# Reshaping a minibinder for a Mytilus BEN domain-containing protein

The target is a BEN domain-containing protein from Mytilus.

Target sequence: MPTSLFSPSPTNTPVTPVPSPTIRMPPSTTRLVPSSNMFNVIDSKFQHIPPQYQIAACDLVREFNSSSGPGNFAKHLLEFIFPELYTQDCLRRHYSYHGDFKNNKNPLDQVRIQFLVQYVCHFYPEVKQPQAWKLMVVTKINQALRRPVKQQKKSVL

Starting binder: VDDDEDDWWWALAEAFFAFVRSSGTEAAYRAFMAFVSELDARYGGGDDYSDIDEEEFERFFRRLR

Modelled complex:
């Protein structure tokens, strides 16, 4: 249910992090209907990306259609662009988007980040602005890298 | 819950962005960018916004109204 989340209403219609599943589907205008023409346009647009980091249009559209927003989409694309970080669960926690020497975190390869930027901004041009990119994408990527999914029940199980 | 689910303000920001995108209006986008700019002015010294606590964010969000 996409509630009245955008009414920063005087009374706080609180945004539920998991929308009460409203399953409410996002409006259909947010989903792409796959077609051969769409795939050809997308694949042509990104021909300049080196083959080892290229993502086929069918995979891009599938990931876009299953994503809740630009940060979630970027997180899904990490596995395609940084596949070596997914060979073991312990590897991602040694990285952050920009790096963090205080916590011994290496930066993600910034050349590959530029490919990620191009893919995400194709589907979500609204995050081209740097402050929006930082909020919606960088923050989500760092969260995804910082904690592999399991065992973070901090009620600590 | 894991990280992806514990960051409630991120979910709020995602929902705000989804509303902007579905509405498609310039006014909605400008409201979103005003929100982002004020957040950056208050908390933009770090590499991301992971450290903002819930109470501060709620006060910030209410002041945008």
């Amino acid at each position: 249910m996409p509630t009245s989340l955008f009414s920063p209403s005087p009374t706080n219609t609180p945004v539920t992090p998991v929308p009460s599943p409203t399953i409410r589907m996002p409006p259909s205008t947010t989903r792409l209907v796959p077609s051969s023409n769409m795939f050809n346009v997308i694949d042509s647009k990104f021909q300049h990306i080196p083959p080892q980091y290229q993502i086929a249009a069918c995979d891009l559209v599938r990931e876009f259609n299953s994503s809740s927003g630009p940060g979630n989409f970027a997180k899904h694309l990490l596995e395609f662009i940084f596949p070596e970080l997914y060979t073991q669960d312990c590897l991602r926690r040694h990285y952050s988007y920009h790096g963090d020497f205080k916590n011994n975190k290496n930066p993600l390869d910034q050349v590959r980040i530029q490919f990620l930027v191009q893919y995400v901004c194709h589907f979500y041009p609204e995050v081209k602005q740097p402050q929006a990119w930082k909020l919606m994408v960088v923050t989500k990527i760092n969260q995804a890298l910082r904690r592999p999914v399991k065992q973070q029940k901090k009620s600590v199980l | 819950v894991d990280d992806d689910e514990d960051d409630w303000w991120w979910a709020l920001a995602e929902a705000f962005f989804a509303f902007v995108r579905s509405s498609g209006t310039e006014a909605a986008y400008r409201a979103f960018m005003a929100f982002v700019s004020e957040l950056d002015a208050r908390y933009g010294g770090g590499d991301d916004y992971s450290d903002i606590d819930e109470e501060e964010f709620e006060r910030f969000f209410r002041r945008l109204r």

All structures and outcomes here come from computation, not experiment.

## G44T

The binder's loop residue Gly44 hydrogen-bonds through its backbone to target Lys134. Would a colleague be justified in expecting poorer binding with threonine here?

Yes, predicted binding is weaker. Thr44 only grazes the lysine, and binder Gly46 also loses its bond to it. The loop may need glycine's flexibility. The starting binder remains our working design.

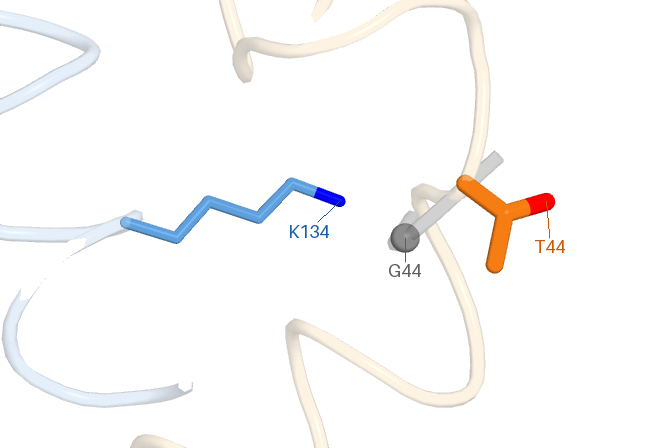
G44T beside target Lys134, with the old side chain gray, the new one orange and the target residue blue. In every panel, a dashed line is a polar contact in that particular model; the text goes by what most predictions agree on, which may be fewer bonds.

## S37L

Ser37, in the binder's second helix, hydrogen-bonds to target Gln131. Should you expect leucine to boost binding?

Yes, a large boost is predicted. Leu37 rests against that glutamine, perhaps burying more surface than serine could. Elsewhere, binder Trp9 meets target Leu135, and binder Asp6 and Trp10 gain hydrogen bonds to target Gln143 and Thr139, respectively. S37L enters the working design.

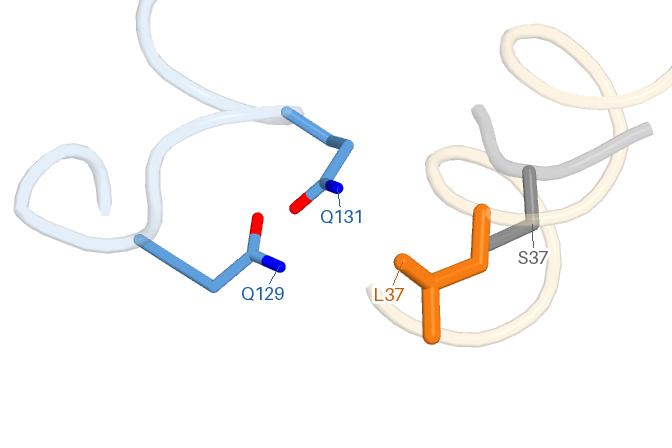
S37L with target Gln129 and Gln131.

## V1Q, V36P and F61M

Binder Val36, in the second helix, touches target Gln131 and Ala132, while the binder's terminal Val1 and third-helix Phe61 have no lasting contacts. What do these three changes do to affinity?

They sharply reduce predicted affinity, leaving no reliable bound structure. Proline lacks the backbone hydrogen that a helix needs, making V36P the likeliest cause, though it is not tested alone.

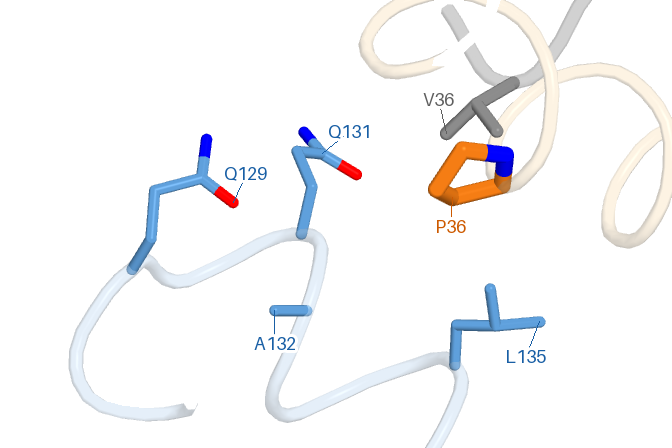
V36P with target Gln131, Ala132 and Leu135.

## V1N, W10Y and G46S

The binder's first-helix Trp10 hydrogen-bonds to target Thr139 and the backbones of Leu135 and Met136, and leans on Lys140. Binder Gly46 bonds through its backbone to target Lys134, while binder Val1 has no steady partner. Do these changes make the binder stickier?

Yes, it is predicted to be stickier. Tyr10 keeps the Met136 bond and lies against target Met136 and Lys140, Ser46 only brushes Lys134, and Asn1 stays free. Binder Asp48 gains a hydrogen bond to target Asn142. The smaller ring may fit better, but the credit cannot be divided. All three changes carry forward.

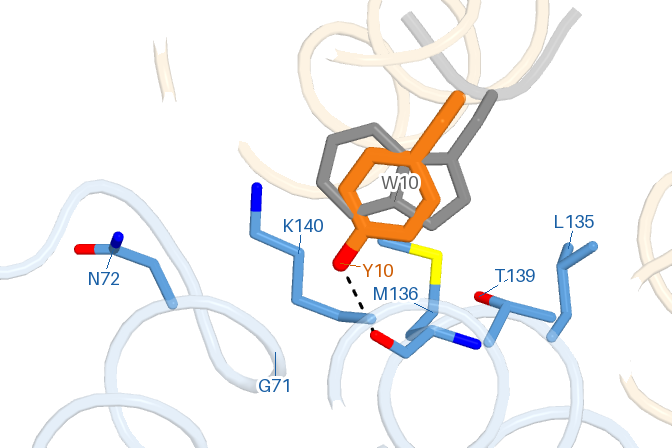
W10Y with target Leu135, Met136, Thr139 and Lys140.

## W9S and D48L

The binder's first-helix Trp9 covers target Leu135 and Thr139. Its loop residue Asp48 hydrogen-bonds to target Asn142 and forms a salt bridge with Arg146. Is replacing both worth pursuing?

No, predicted binding is far worse, with no dependable placement. Serine removes a broad nonpolar surface and leucine removes a complementary charge, and either loss could be responsible.

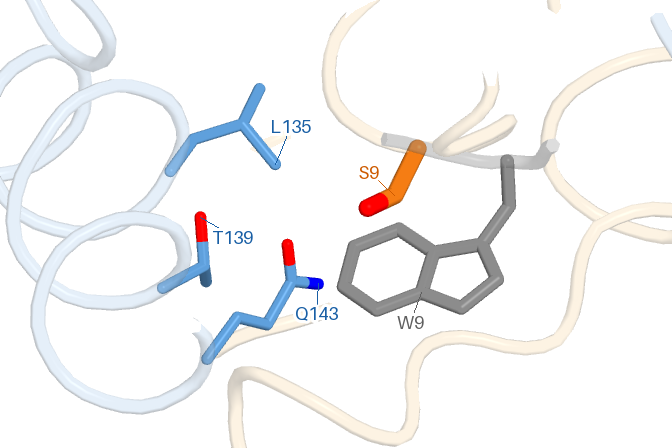
W9S with target Leu135, Thr139 and Gln143.

## D2E

Asp2, in the binder's opening loop, grazes target Lys75. A colleague suspects that glutamate would bind more poorly. Do you agree?

The prediction is for comparable binding. Glu2 brushes target Gln152 instead, and trading one glancing contact for another at the same charge probably matters little. The working design keeps Asp2.

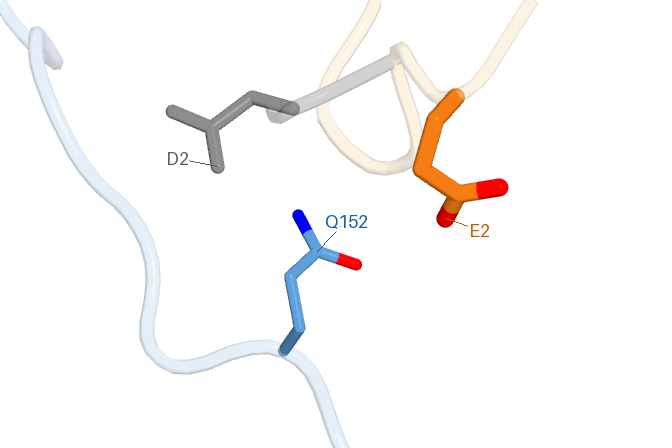
D2E near target Gln152, with the old binder laid onto the new pose.

## D40E, G44Y and D47Y

The binder's second-helix Asp40 touches target Gln131 and forms a salt bridge with Lys134. In the following binder loop, Gly44 bonds to the same lysine, while Asp47 hydrogen-bonds to target His98 and touches Val138. Should larger residues at all three positions boost binding?

No, expect a steep decline. No trustworthy complex emerges. Added bulk may disrupt the polar network around target Lys134, consistent with G44T, though the individual effects are unknown.

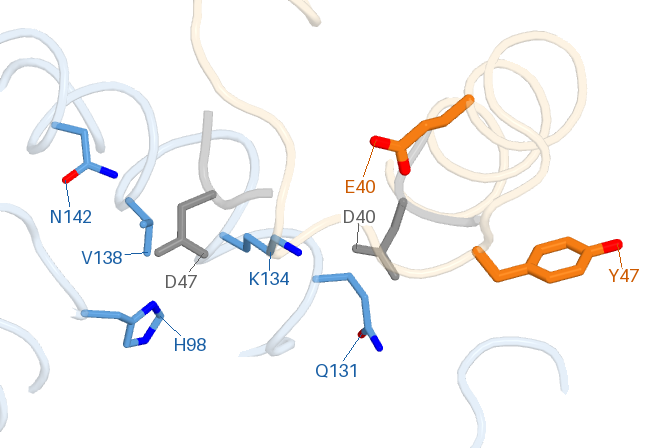
D47Y and D40E laid onto the earlier pose, with target His98, Gln131, Lys134 and Val138.

## D6E and E26S

The binder's loop residue Asp6 forms a salt bridge with target Lys140 and a hydrogen bond with Gln143. Its second-helix Glu26 has no regular contact. What happens to affinity when both change?

Predicted affinity stays about the same. Glu6 preserves the salt bridge and Ser26 remains unengaged. The binder shifts, gaining contacts with target Val127 and Met136 but losing its bond to Asn142, so the effects may cancel. Neither change is kept.

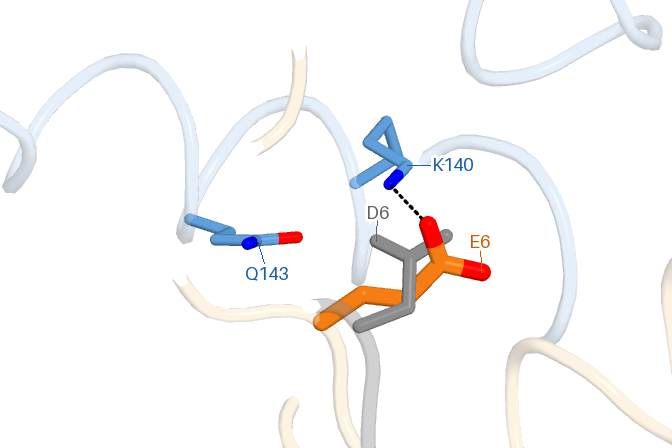
D6E with target Lys140 and Gln143, with the old binder laid onto the new pose.

## F16Y

Phe16, in the binder's first helix, has no sustained contact with the target. Does adding a hydroxyl make the binder stickier?

No, it is modelled as about equally sticky, and Tyr16 finds no partner either. Binder Glu5 gains a backbone bond to target Gln143, perhaps offsetting binder Asp48's lost links to target Asn142 and Arg146. Phe16 stays.

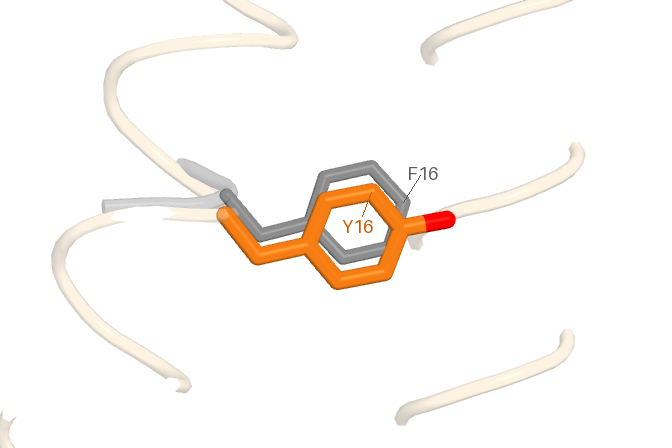
F16Y, with the old binder laid onto the new pose and no target residue close enough to draw.

## F19E and R65Q

Neither Phe19 in the binder's first helix nor Arg65 at its end steadily touches the target. Is this variant worth pursuing?

Yes, it is predicted to bind better, although neither new residue engages the target. The pose shifts, bringing binder Glu5, Ala13 and Phe17 to target Gln143, Leu135 and Val127, respectively, while binder Asp6 and Glu14 lose hydrogen bonds. The contacts offer no direct explanation, but a more negative binder may suit this lysine- and arginine-bearing site. Both changes join the working design.

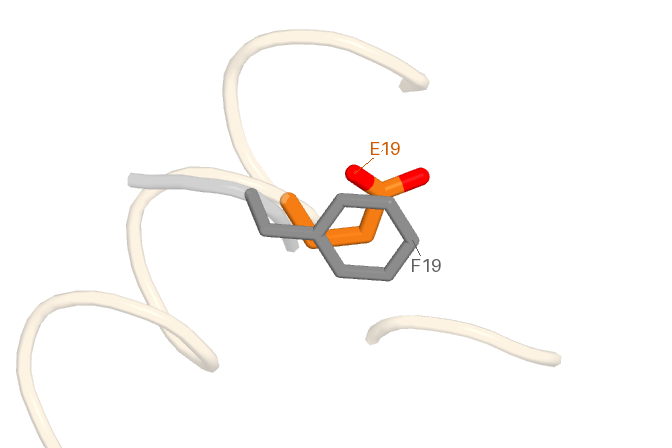
F19E, with no target residue near enough to show.

## A18M and L39E

The binder's first-helix Ala18 has no steady partner, while its second-helix Leu39 sits against target Leu135. Is a colleague's hunch that this variant binds more poorly borne out?

Yes, predicted binding is much poorer, and the binder's position becomes uncertain. Placing a charge against nonpolar Leu135 is probably costly, though the bulkier Met18 could contribute.

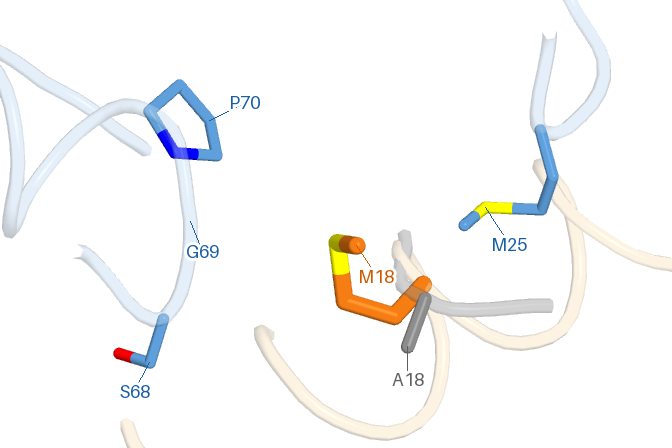
A18M with target Met25, Ser68, Gly69 and Pro70.

## E14Q, F16Y and V36A

In the binder's first helix, Glu14 skims target Ser68 and Met136, and Phe16 has no partner. Binder Val36 now touches target Gln131, Ala132 and Leu135. Should you expect a boost from these changes?

No, expect little difference. Gln14 skims the same residues and Tyr16 stays free. Ala36 retains only the Gln131 contact, while binder Val20 settles against target Glu126. Helix-friendly alanine seems tolerable at position 36, at least in this combination. The working design is unchanged.

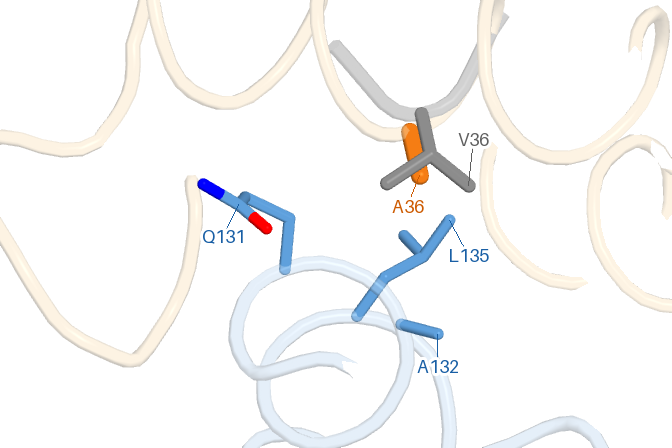
V36A with target Gln131, Ala132 and Leu135.

## A13N

Ala13, in the binder's first helix, nestles against target Leu135. What does asparagine here do to affinity?

It greatly reduces predicted affinity, and no credible bound arrangement remains. Because this change comes alone, the loss belongs to it. A larger, polar side chain probably cannot fit or satisfy its hydrogen bonds in this nonpolar spot.

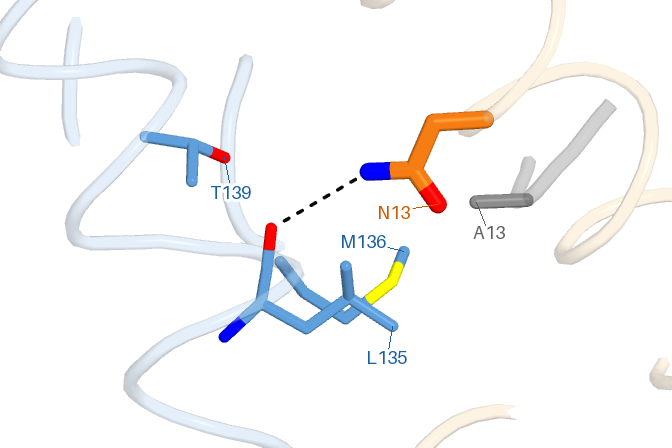
A13N with target Leu135, Met136 and Thr139.

## A18G, Y29K and F32R

In the binder's second helix, Tyr29 brushes target Glu126 and Gln129, and Phe32 presses against target Ala132 and Met136. Binder Ala18 has no lasting contact. Does this trio of changes make the binder stickier?

No, it is predicted to be far less sticky and cannot be placed reliably. Arginine against a nonpolar patch is a plausible cause, although glycine may also loosen the first helix.

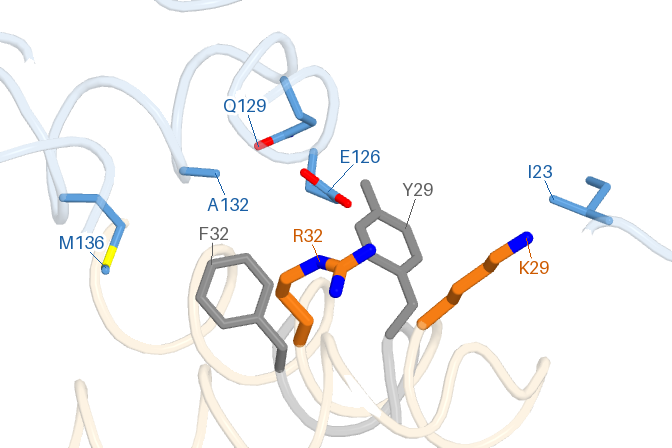
F32R and Y29K laid onto the earlier pose, with target Glu126, Gln129, Ala132 and Met136.

## V20H, D40P and Y49H

The binder's first-helix Val20 grazes target Met25 and Glu126. Its Asp40 touches target Gln131 and pairs with Lys134, and its loop residue Tyr49 lies across target Lys134, Leu135 and Thr139. Is this combination worth pursuing?

No, computed binding is far worse, without a well-defined complex. Proline removes a salt bridge and may distort the helix, while histidine offers less nonpolar surface than tyrosine. Any of the three changes could contribute.

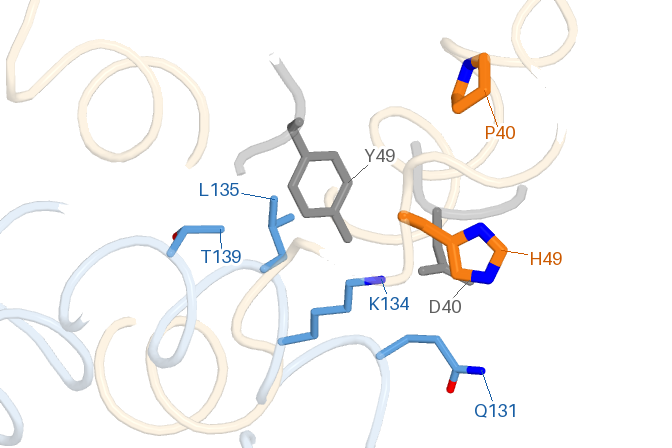
Y49H and D40P laid onto the earlier pose, with target Gln131, Lys134, Leu135 and Thr139.

## D2A, Y29W and V36P

Binder Asp2 lightly touches target Lys75, and binder Tyr29 skims target Glu126 and Gln129. Binder Val36 sits against target Gln131, Ala132 and Leu135. Would you side with a colleague who expects poorer binding?

The prediction does: binding falls steeply, and no convincing pose remains. Both variants containing Pro36 fare badly while the one containing Ala36 holds level, suggesting helix disruption, although other changes accompany each.

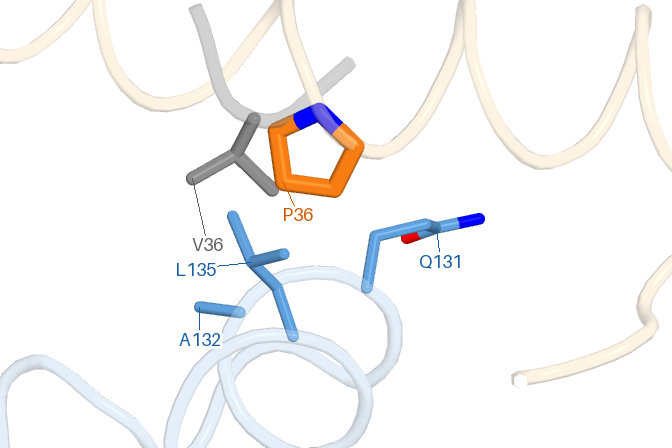
V36P laid onto the earlier pose, with target Gln131, Ala132 and Leu135.

## What this target wants from a binder

The best design overall carries V1N, W10Y, F19E, S37L, G46S and R65Q. Its modelled interface is confident, and it is predicted to bind far better than the starting binder.

Final binder: NDDDEDDWWYALAEAFFAEVRSSGTEAAYRAFMAFVLELDARYGGSDDYSDIDEEEFERFFRRLQ

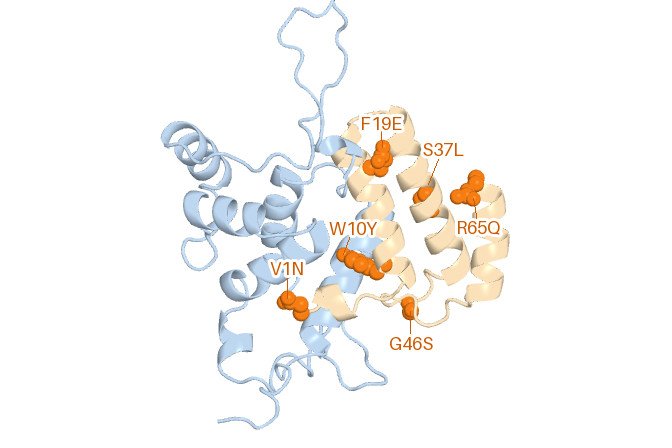
The final complex, with the target pale blue, the binder pale orange and side chains that differ from the start as orange spheres.

The predictions favor a nonpolar face around target Leu135 and Met136. The binder supplies aromatic rings at 9, 10, 17, 32, 35 and 49, a small alanine at 13, valine or possibly alanine at 36, and leucine at 39. Leucine at 37, against target Gln131, gives the clearest single gain.

Around that face, they favor complementary polar groups. Binder Asp6, Asp40 and Asp48 pair with target Lys140, Lys134 and Arg146, respectively. Binder Arg21 pairs with target Glu126, binder Asp47 bonds to target His98, and binder Gly44 offers its backbone to target Lys134. Extra negative charge away from the interface may also help.

The predictions argue against a larger polar residue at binder position 13 and against added bulk at 44. Less directly, because those changes come in groups, they discourage proline in the second helix, charges at 32 or 39, and giving up Trp9 or Tyr49.